Computed optimisation of an antibody Fv against ribosomal protein L9

The target is the 50S ribosomal protein L9 from a member of the Mycoplasmatota, possibly a single domain of it. L9 is a component of the large ribosomal subunit.

Target sequence: MKKLKSEIDGKKVTLGIQIGQDGKLFGAVTTKQIVEAFEQVHHILIDKKKVELSSDINSVGIYTATVQLHKDIKAQFEVHIIEK

Starting Fv, heavy chain (HC) then light chain (LC): VH: EVQLQESGPSLVKPSQTLSLTCSVTGDSISAKEWSWIRKFPGNKLEYMGYIIASGSTYYHPSLKSRISITRDTSKNQHYLQLSSVTTEDTATYYCANIFLGYWGEGTLVTVSA VL: DIVLTQSPATLSVTPGDSVSLSCRASQSVSNELHWYQQKSHESPRLLIKYASTLHSGIPSRFSGSGSGTDFTLSINSVETEDFGMYFCQQSYDKPYTFGGGTKLEIK

Structure prediction before any mutation:
């Protein structure tokens, strides 16, 4: 678990999302999308049920995702939301 | 329109701490990510680190022991501190949001005895 | 660290020429490669984001292409205002890195 934490910590994933006319995201950004993108880029499987976001994703920007790997072990990575 | 302006001393002595302020107008820093980049003599650019909306930071590994990026959202400012400087830290320092293309004018900092 | 190698180091051209600048990454950066222009005594100016997306306000004579490790910035019909330094930058993996630059100068 500590080895897996070191492999996840500080990593990032980038998601391109469609933006509506008012500047808000067109559609929801789900933990499923995030972990699938993370696996595609980093080849690390993450249980989406163990992921918590720093805030609701409603605009472009950089967000923090926290992964509960074990009772006392958490990892953090960044979710970069950009305009598709 | 968004504008960024660096401020701080242009001359710092070795072993001191370099402290710079980035003042942002035209947008709130609490909702955006903000970076520090420096350009060495000879046109080499280094991405020093950033602070994101949550307050979390990223630092270049070679600087991690000496760098701090912080912010004051009430003043709409973010800050760079680089401790224990040497002449090799002489560079032009920029604050930026590189993904949106906003850059400050840059400020030359010379580290000299 | 991902190393970005730009070539040529210097490119001398006459206004009106079309040119291509190369950026090669030491490992794949997918499409997370960006191009900047920096003229003397100015801040970097974002030209192309994500390999091929023209940044707002940038003239259409600039274009970008490539994916993975090999990227190109093209300038169709160079204008006198285009002379200066050009840098590529990757945001695929930390630490983010810049290329060493290509100087575009008048012949």
């Amino acid at each position: 678990m500590k080895k897996l934490k070191s492999e996840i910590d500080g990593k990032k994933v980038t998601l391109g999302i469609q933006i509506g006319q008012d500047g808000k995201l067109f559609g929801a950004v789900t933990t499923k999308q995030i972990v699938e993108a993370f696996e595609q880029v980093h080849h690390i499987l993450i249980d989406k049920k163990k992921v918590e976001l720093s805030s609701d994703i409603n605009s472009v920007g950089i967000y923090t995702a926290t992964v509960q790997l074990h009772k006392d072990i958490k990892a953090q990575f960044e979710v970069h939301i950009i305009e598709k | 329109e968004v504008q960024l302006q660096e401020s701080g001393p242009s001359l710092v002595k070795p072993s001191q701490t370099l402290s710079l302020t980035c003042s942002v107008t035209g947008d709130s820093i609490s909702a955006k990510e903000w970076s520090w980049i420096r350009k060495f003599p000879g046109n080499k650019l280094e991405y020093m680190g950033y602070i994101i909306a949550s307050g979390s930071t990223y630092y270049h590994p070679s600087l991690k022991s000496r760098i701090s990026i912080t912010r004051d959202t009430s003043k709409n400012q973010h800050y760079l501190q680089l401790s224990s400087v040497t002449t090799e830290d002489t560079a032009t320092y920029y604050c930026a949001n590189i993904f949106l293309g906003y850059w400050g004018e840059g400020t030359l900092v010379t580290v000299s005895a | 660290d991902i190393v970005l190698t730009q070539s040529p180091a210097t490119l001398s051209v006459t206004p009106g020429d079309s040119v291509s600048l190369s950026c090669r990454a030491s490992q794949s950066v997918s499409n997370e490669l960006h191009w900047y222009q920096q003229k003397s005594h100015e801040s970097p100016r974002l030209l192309i984001k994500y390999a091929s997306t023209l940044h707002s306000g940038i003239p259409s004579r600039f274009s970008g292409s490539g994916s993975g490790t090999d990227f190109t910035l093209s300038i169709n019909s160079v204008e006198t205002e285009d002379f200066g330094m050009y840098f590529c930058q990757q945001s695929y993996d930390k630490p983010y890195t810049f290329g060493g630059g290509t100087k575009l100068e008048i012949k």

Residues are numbered sequentially along each chain. No binding was measured: the structures are predicted, and each mutant is ranked by how its modelled interface scores.

The site on L9 is mostly β-strand (K12, T14, G61, I62, T64, E78, H80, I81, I82), with a short helical stretch (V41, H42) and loop residues G10, K11 and S54. It combines a basic patch at K11 and K12, an acid at E78, and nonpolar side chains at I62, I82 and V41. In the starting model, HC E33, Y50 and I52 lie against I62 of L9, and HC Y50 also hydrogen-bonds E78. LC E32 forms a salt bridge with K12 and a hydrogen bond with T14. LC Y50 covers I82, LC Y92 meets V41, LC Y96 lies on K12, and LC K94 pairs with E78 and hydrogen-bonds the backbone of G10. The backbone of LC S91 hydrogen-bonds K12.

1. The first mutant carries two substitutions in CDR-L1, LC N31→D and LC E32→I. N31 has no steady contact with the target, whereas E32 holds K12 and T14. The mutant scores far below the starting design, which remains the running best. The model offers no reliable placement, so no new contacts can be read. A likely reason is that isoleucine cannot supply the negative charge that faces K12.

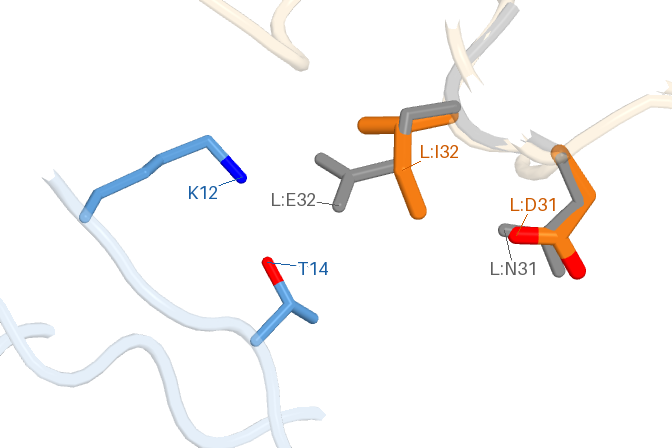
LC E32→I and N31→D, laid onto the earlier design's pose, near K12 and T14 of the target; old side chains are gray, new ones orange and target residues blue. Dashes in these pictures mark polar contacts in a single prediction; the discussion ignores those that don't recur across predictions.

2. The next mutant combines HC S54→N in CDR-H2, HC G101→Q in CDR-H3 and LC N31→D. Before the change, HC S54 only grazes T64 of L9, and the other two residues make no steady contact. This mutant scores above the starting design and becomes the running best. HC N54 now hydrogen-bonds T64, LC D31 comes near K84, and HC I98 gains packing against I62; Q101 still touches nothing steadily. The longer, polar asparagine plausibly helps by reaching T64. As N31→D is present here too, suspicion for the first failure shifts towards E32→I.

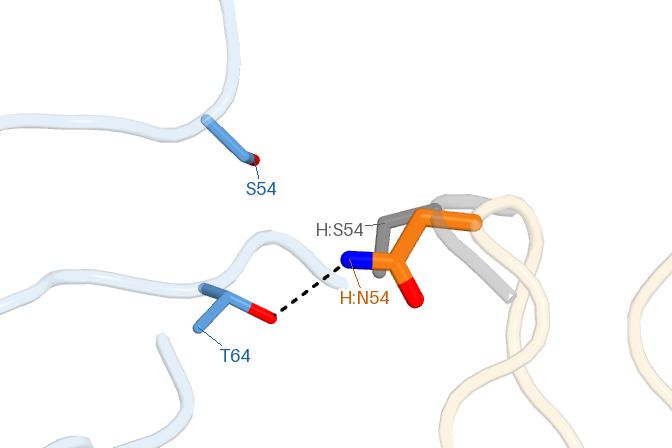
HC S54→N beside S54 and T64 of the target.

3. Three light-chain substitutions follow: LC Y50→I in CDR-L2, with LC S91→Q and LC D93→Q in CDR-L3. Y50 covers I82, the backbone of S91 hydrogen-bonds K12, and D93 lies near K11 and H42. The mutant scores below the running best, which is retained. I50 still covers I82 and the backbone bond at position 91 survives, but Q93 has no steady contact. Removing the negative charge of D93 beside K11 may contribute, though the three changes cannot be separated.

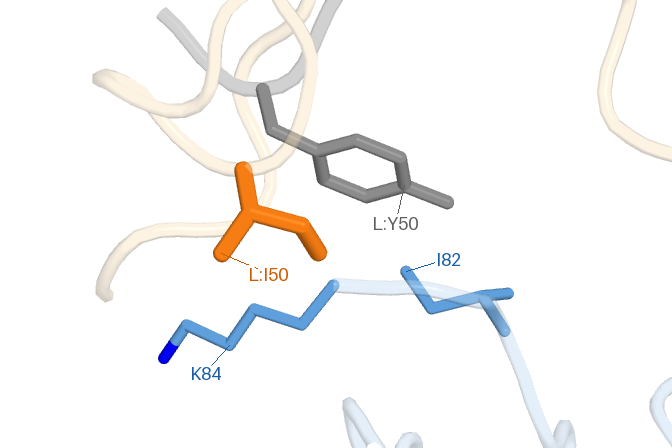
LC Y50→I near I82 and K84 of the target.

4. HC N54→G is paired with LC Y50→L. The first residue hydrogen-bonds T64 and the second packs on I82. The score is level with that of the running best, which stays in place. G54 loses the contact with T64, while L50 covers both I82 and K84. HC Y50 gains packing on I62, HC F99 on G61, and LC K49 forms a salt bridge with E83. The added contacts perhaps offset the missing side chain at HC position 54.

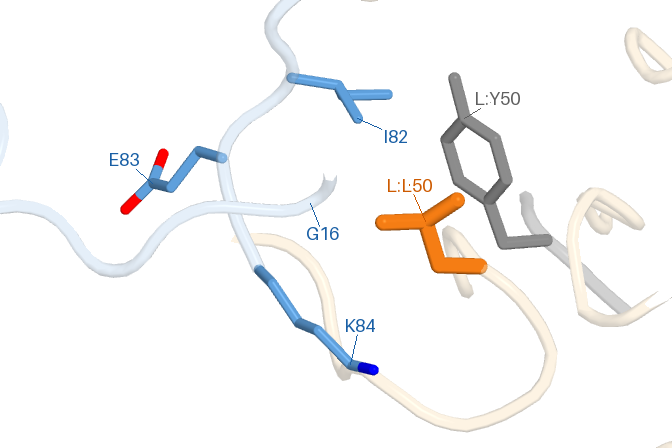
LC Y50→L near G16, I82, E83 and K84 of the target.

5. This mutant carries HC A31→S, HC N54→D and LC K94→Y. A31 makes no steady contact and N54 hydrogen-bonds T64. K94 does more: it pairs with E78, lies on K12 and hydrogen-bonds the backbone of G10. The outcome falls below the running best, and none of the three changes is kept. S31 remains idle and D54 keeps its bond to T64. Y94 still packs on K12 and hydrogen-bonds E78, but an uncharged tyrosine cannot replace the salt bridge, a plausible cause of the drop.

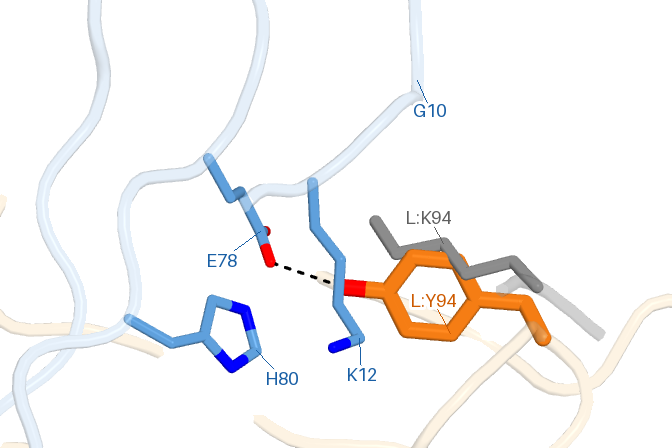
LC K94→Y near G10, K12, E78 and H80 of the target.

6. Here HC F99→Y in CDR-H3 is joined by LC E32→W. F99 packs on I62 and I82, and E32 holds K12 and T14. The mutant scores far below the running best, which is unchanged. No trustworthy pose results, so the new side chains cannot be assigned contacts. Tryptophan is bulky and uncharged, and probably a poor substitute for the acid opposite K12; the share due to F99→Y is unknown.

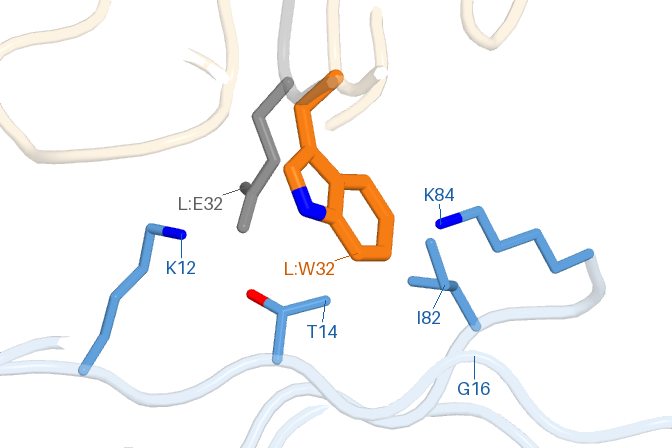
LC E32→W near K12, T14, G16, I82 and K84 of the target.

7. HC F99→I is tested with LC K94→Y. The phenylalanine again starts on I62 and I82, the lysine on E78, K12 and the backbone of G10. The running best still scores higher and is kept. I99 has no steady contact. Y94 packs on G10 and K12 and hydrogen-bonds E78 and H80, while HC Y50 gains packing on I62 and LC Y92 a hydrogen bond to the backbone of V41. LC E32 no longer packs on T14. Isoleucine lacks the broad aromatic ring of phenylalanine, which may explain the contact lost at position 99.

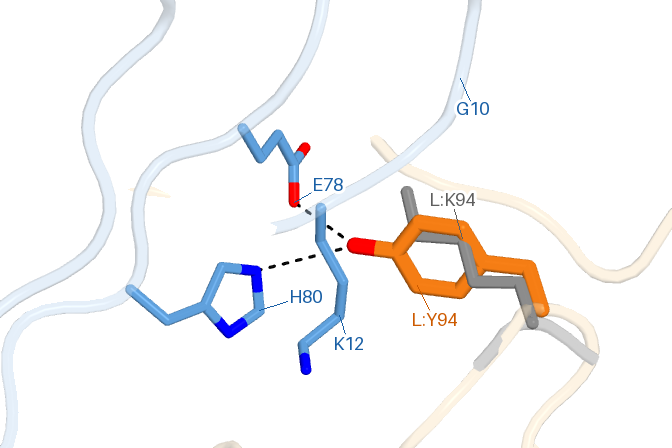
LC K94→Y near G10, K12, E78 and H80 of the target.

8. Two CDR-L3 residues become acids: LC Y92→D and LC K94→D. Y92 rests on V41, and K94 makes its salt bridge with E78 alongside its contacts with K12 and G10. The result lies far below the running best, which carries on. The predicted pose is too uncertain to interpret. The likeliest problem is charge, since an aspartate at position 94 would face E78 with like charge in place of opposite.

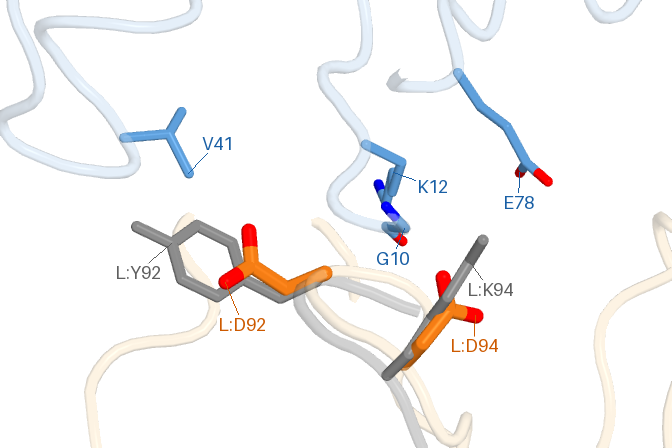
LC K94→D and Y92→D, laid onto the earlier design's pose, near G10, K12, V41 and E78 of the target.

9. LC Y50→E is combined with LC D93→G. The tyrosine covers I82; the aspartate sits close to K11 and H42. This mutant scores below the running best and is set aside. E50 still packs on I82, and G93 has no steady contact. HC E33 gains G61 and HC Y50 gains I62, but the bonds from HC N54 to T64 and from LC K94 to the backbone of G10 disappear, as does LC E32's packing on T14. A charged glutamate is probably a poor match for nonpolar I82.

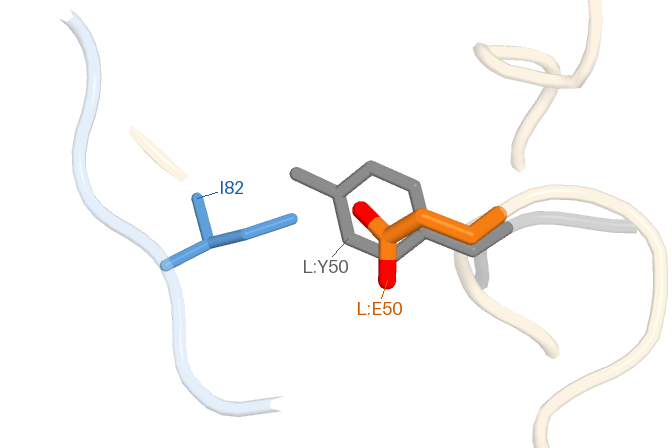
LC Y50→E near I82 of the target.

10. HC W34→V in CDR-H1 is added to HC N54→D and LC K94→Y. W34 has no steady contact with L9; N54 and K94 start with the contacts already described. Again the score is below that of the running best, which stands. V34 is equally silent. D54 reaches S54 and T64 of the target, and Y94 packs on K12 and hydrogen-bonds E78 and H80. HC Y50 gains I62 and HC F99 gains G61, but LC E32 loses its packing on T14 and LC Y92 its packing on V41. As before, the missing salt bridge to E78 is a reasonable suspect.

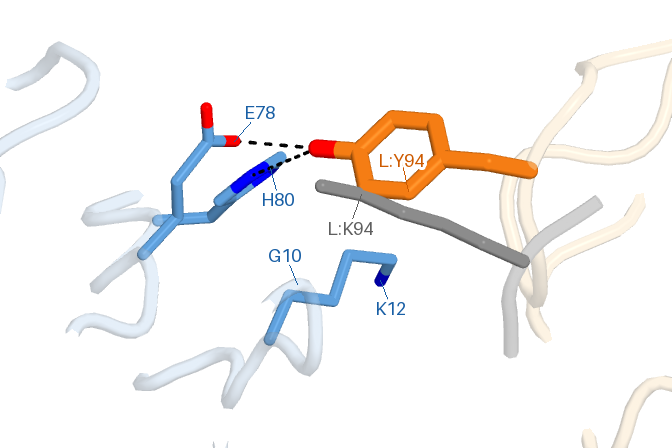
LC K94→Y near G10, K12, E78 and H80 of the target.

11. A smaller combination pairs HC N54→S with LC K94→Y. The asparagine bonds T64, and the lysine pairs with E78. The mutant scores below the running best, so neither substitution is adopted. S54 falls back to a marginal touch on T64, as in the starting design. Y94 keeps K12 and a hydrogen bond to E78 without the salt bridge. Both sites therefore lose polar contact, and the shorter serine may simply not reach far enough.

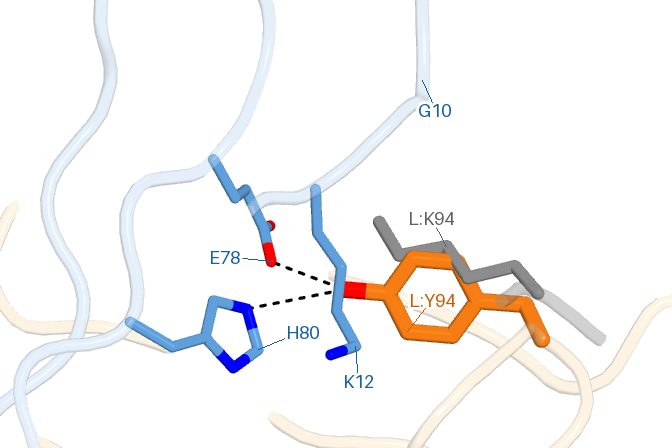
LC K94→Y near G10, K12, E78 and H80 of the target.

12. HC Y50→R and LC E32→H alter both chains. HC Y50 packs on and hydrogen-bonds E78, while LC E32 holds K12 and T14. The mutant is ranked far below the running best, which persists. No dependable pose is predicted. Arginine could in principle pair with E78, so charge at that position does not explain the failure; the loss of the acid opposite K12 is the more plausible reason.

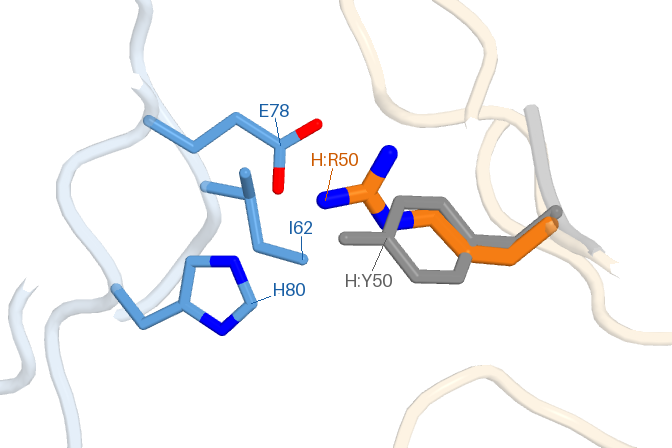
HC Y50→R, laid onto the earlier design's pose, near I62, E78 and H80 of the target.

13. HC Y50→K is made together with LC D31→L and LC Y96→T. HC Y50 contacts E78, LC D31 lies near K84, and LC Y96 packs on K12. Far below the running best once more, this mutant is dropped. K50 does form a salt bridge with E78 and packs on I62, and HC E33, N54 and F99 gain contacts with G61, S54 and G61 respectively. On the light chain, however, L31 and T96 have no steady contact, E32 loses T14, and Y92 loses V41. Threonine is small and lacks an aromatic ring, which may account for the loss over K12.

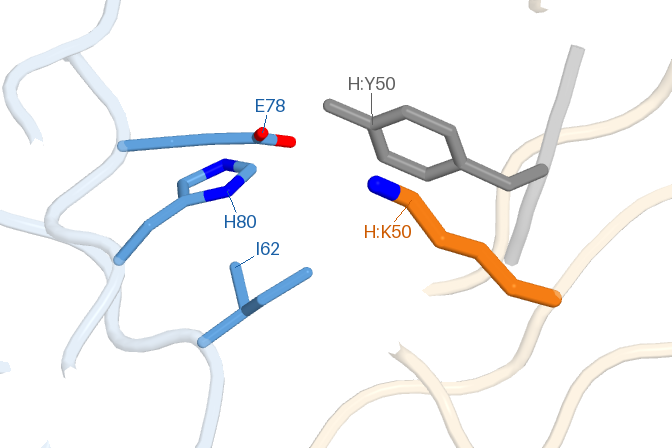
HC Y50→K near I62, E78 and H80 of the target.

14. Two conservative substitutions come next, HC I98→V and LC Y92→F. I98 packs on I62, and Y92 packs on V41. The mutant scores above the running best and replaces it. V98 and F92 keep those same partners. HC E33 and F99 gain packing on G61, and HC Y50 on I62, while LC K94 gives up its hydrogen bond to the backbone of G10. Phenylalanine lacks tyrosine's hydroxyl and may suit nonpolar V41 better, but the two changes are not separated.

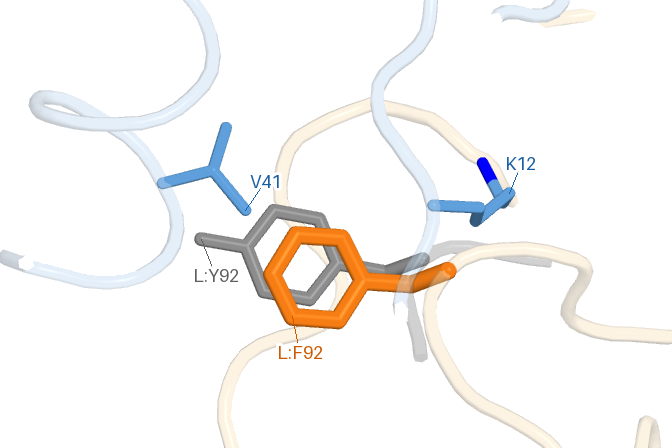
LC Y92→F near K12 and V41 of the target.

15. Starting from that design, LC F92→V is combined with LC Y96→F. F92 lies on V41 and Y96 on K12. The score rises above the running best, and this mutant takes its place. V92 now only skims K12, V41 and H42, whereas F96 packs on both K12 and H80. HC F99 also reaches H80, LC Y50 packs on T14, and LC D93 forms a salt bridge with K11; LC E32 loses its packing on T14 but keeps its polar contacts. The smaller valine may leave room for this rearrangement.

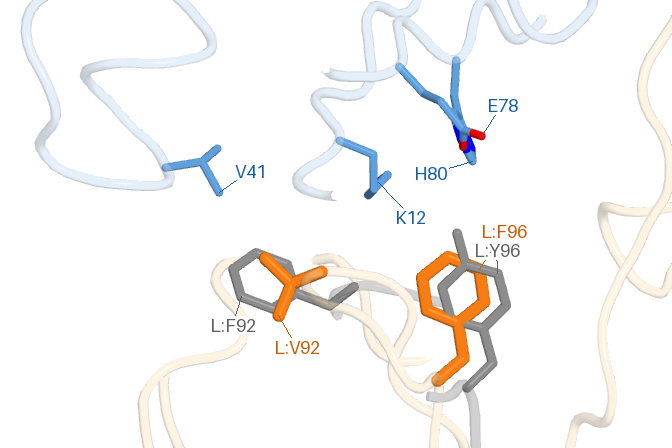
LC Y96→F and F92→V near K12, V41, E78 and H80 of the target.

16. The next mutant carries LC E32→I, LC V92→Y and LC F96→D. E32 bonds K12 and T14, V92 has only light contacts, and F96 packs on K12 and H80. It scores below the running best, which is retained. I32 packs on T14, Y92 packs on V41 and hydrogen-bonds the backbone of Q40, and D96 forms a salt bridge with K12. HC Y50 gains H80 and LC K49 pairs with E83, but LC Y50 loses T14 and LC D93 loses K11. D96 perhaps restores only part of what E32 provided.

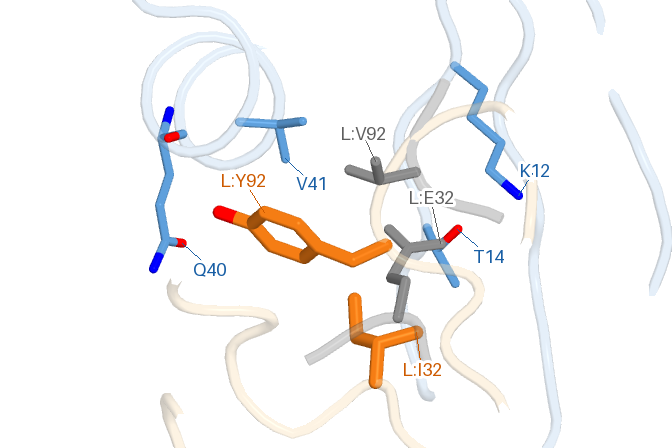
LC V92→Y and E32→I near K12, T14, Q40 and V41 of the target.

17. LC E32→I and LC V92→Y are then made without the change at position 96. E32 again begins with K12 and T14, V92 with its light contacts. This mutant scores far below the running best, a larger deficit than when F96→D was present. The whole pose shifts: I32 packs on I82, the backbone of Y92 hydrogen-bonds K12, HC N54 packs on S54, and LC K49 contacts E83. HC E33 loses G61 and the backbone of I62, and LC Y50 loses T14. The comparison suggests that, once E32 is gone, an acid at position 96 partly compensates opposite K12.

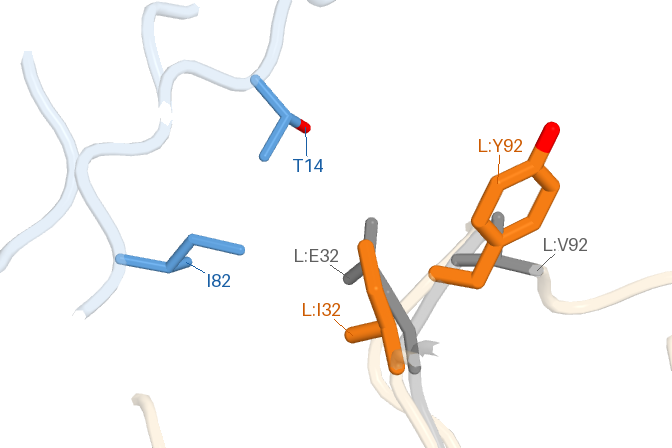
LC E32→I and V92→Y, with the old binder laid onto the new pose, near T14 and I82 of the target.

18. Three heavy-chain substitutions are combined: HC E33→S, HC Y50→H and HC V98→I. E33 packs on G61 and I62 and hydrogen-bonds the backbone of I62; Y50 packs on I62 and E78 and bonds E78; V98 packs on I62. The mutant scores far below the running best, which again stands. S33 barely reaches I62, H50 keeps only E78, and I98 still packs on I62. HC F99 loses G61, I62 and H80. Serine is probably too short to replace glutamate here, though the joint changes prevent a firm assignment.

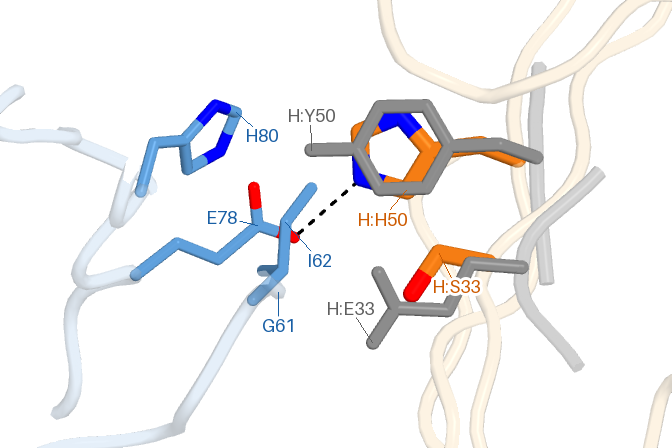
HC Y50→H and E33→S near G61, I62, E78 and H80 of the target.

The overall best is the mutant from trial 15, which is predicted to be far better than the starting design. It differs by HC S54→N, I98→V and G101→Q, and by LC N31→D, Y92→V and Y96→F.

Final design, HC then LC: VH: EVQLQESGPSLVKPSQTLSLTCSVTGDSISAKEWSWIRKFPGNKLEYMGYIIANGSTYYHPSLKSRISITRDTSKNQHYLQLSSVTTEDTATYYCANVFLQYWGEGTLVTVSA VL: DIVLTQSPATLSVTPGDSVSLSCRASQSVSDELHWYQQKSHESPRLLIKYASTLHSGIPSRFSGSGSGTDFTLSINSVETEDFGMYFCQQSVDKPFTFGGGTKLEIK

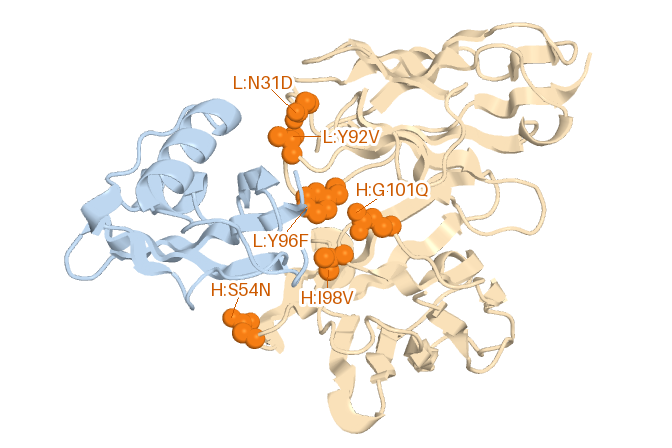
The whole final complex, with the target in pale blue, the binder in pale orange and the side chains that differ from the start as orange spheres.

Taken together, the predictions favor a binder that matches each part of the L9 site in kind. Opposite K12 they favor an acid at LC position 32: every mutant that replaces E32 scores lower, usually by a wide margin, although always with other changes. Opposite E78 they favor lysine at LC position 94, since neither tyrosine nor aspartate succeeds there, again only in combinations. LC D93 is worth keeping near K11. Around I62, HC Y50 appears hard to replace, as arginine, lysine and histidine all accompany large losses; a salt bridge to E78 is not sufficient by itself. HC E33 and the aromatic F99 also deserve to be kept, on thinner evidence. At HC position 54, asparagine reaches T64, but the level result with glycine suggests that this contact is helpful rather than essential.

On the light chain, phenylalanine at position 96 suits K12 and H80, while threonine and aspartate appear only in lower-scoring mutants. Position 92 favors a modest nonpolar side chain over tyrosine or aspartate. LC Y50 covers I82 well; leucine may be tolerated, but isoleucine and glutamate come with losses. The main things to avoid are removing the acid that faces K12, placing negative charge opposite E78, and trading the large side chains over I62 and I82 for smaller ones.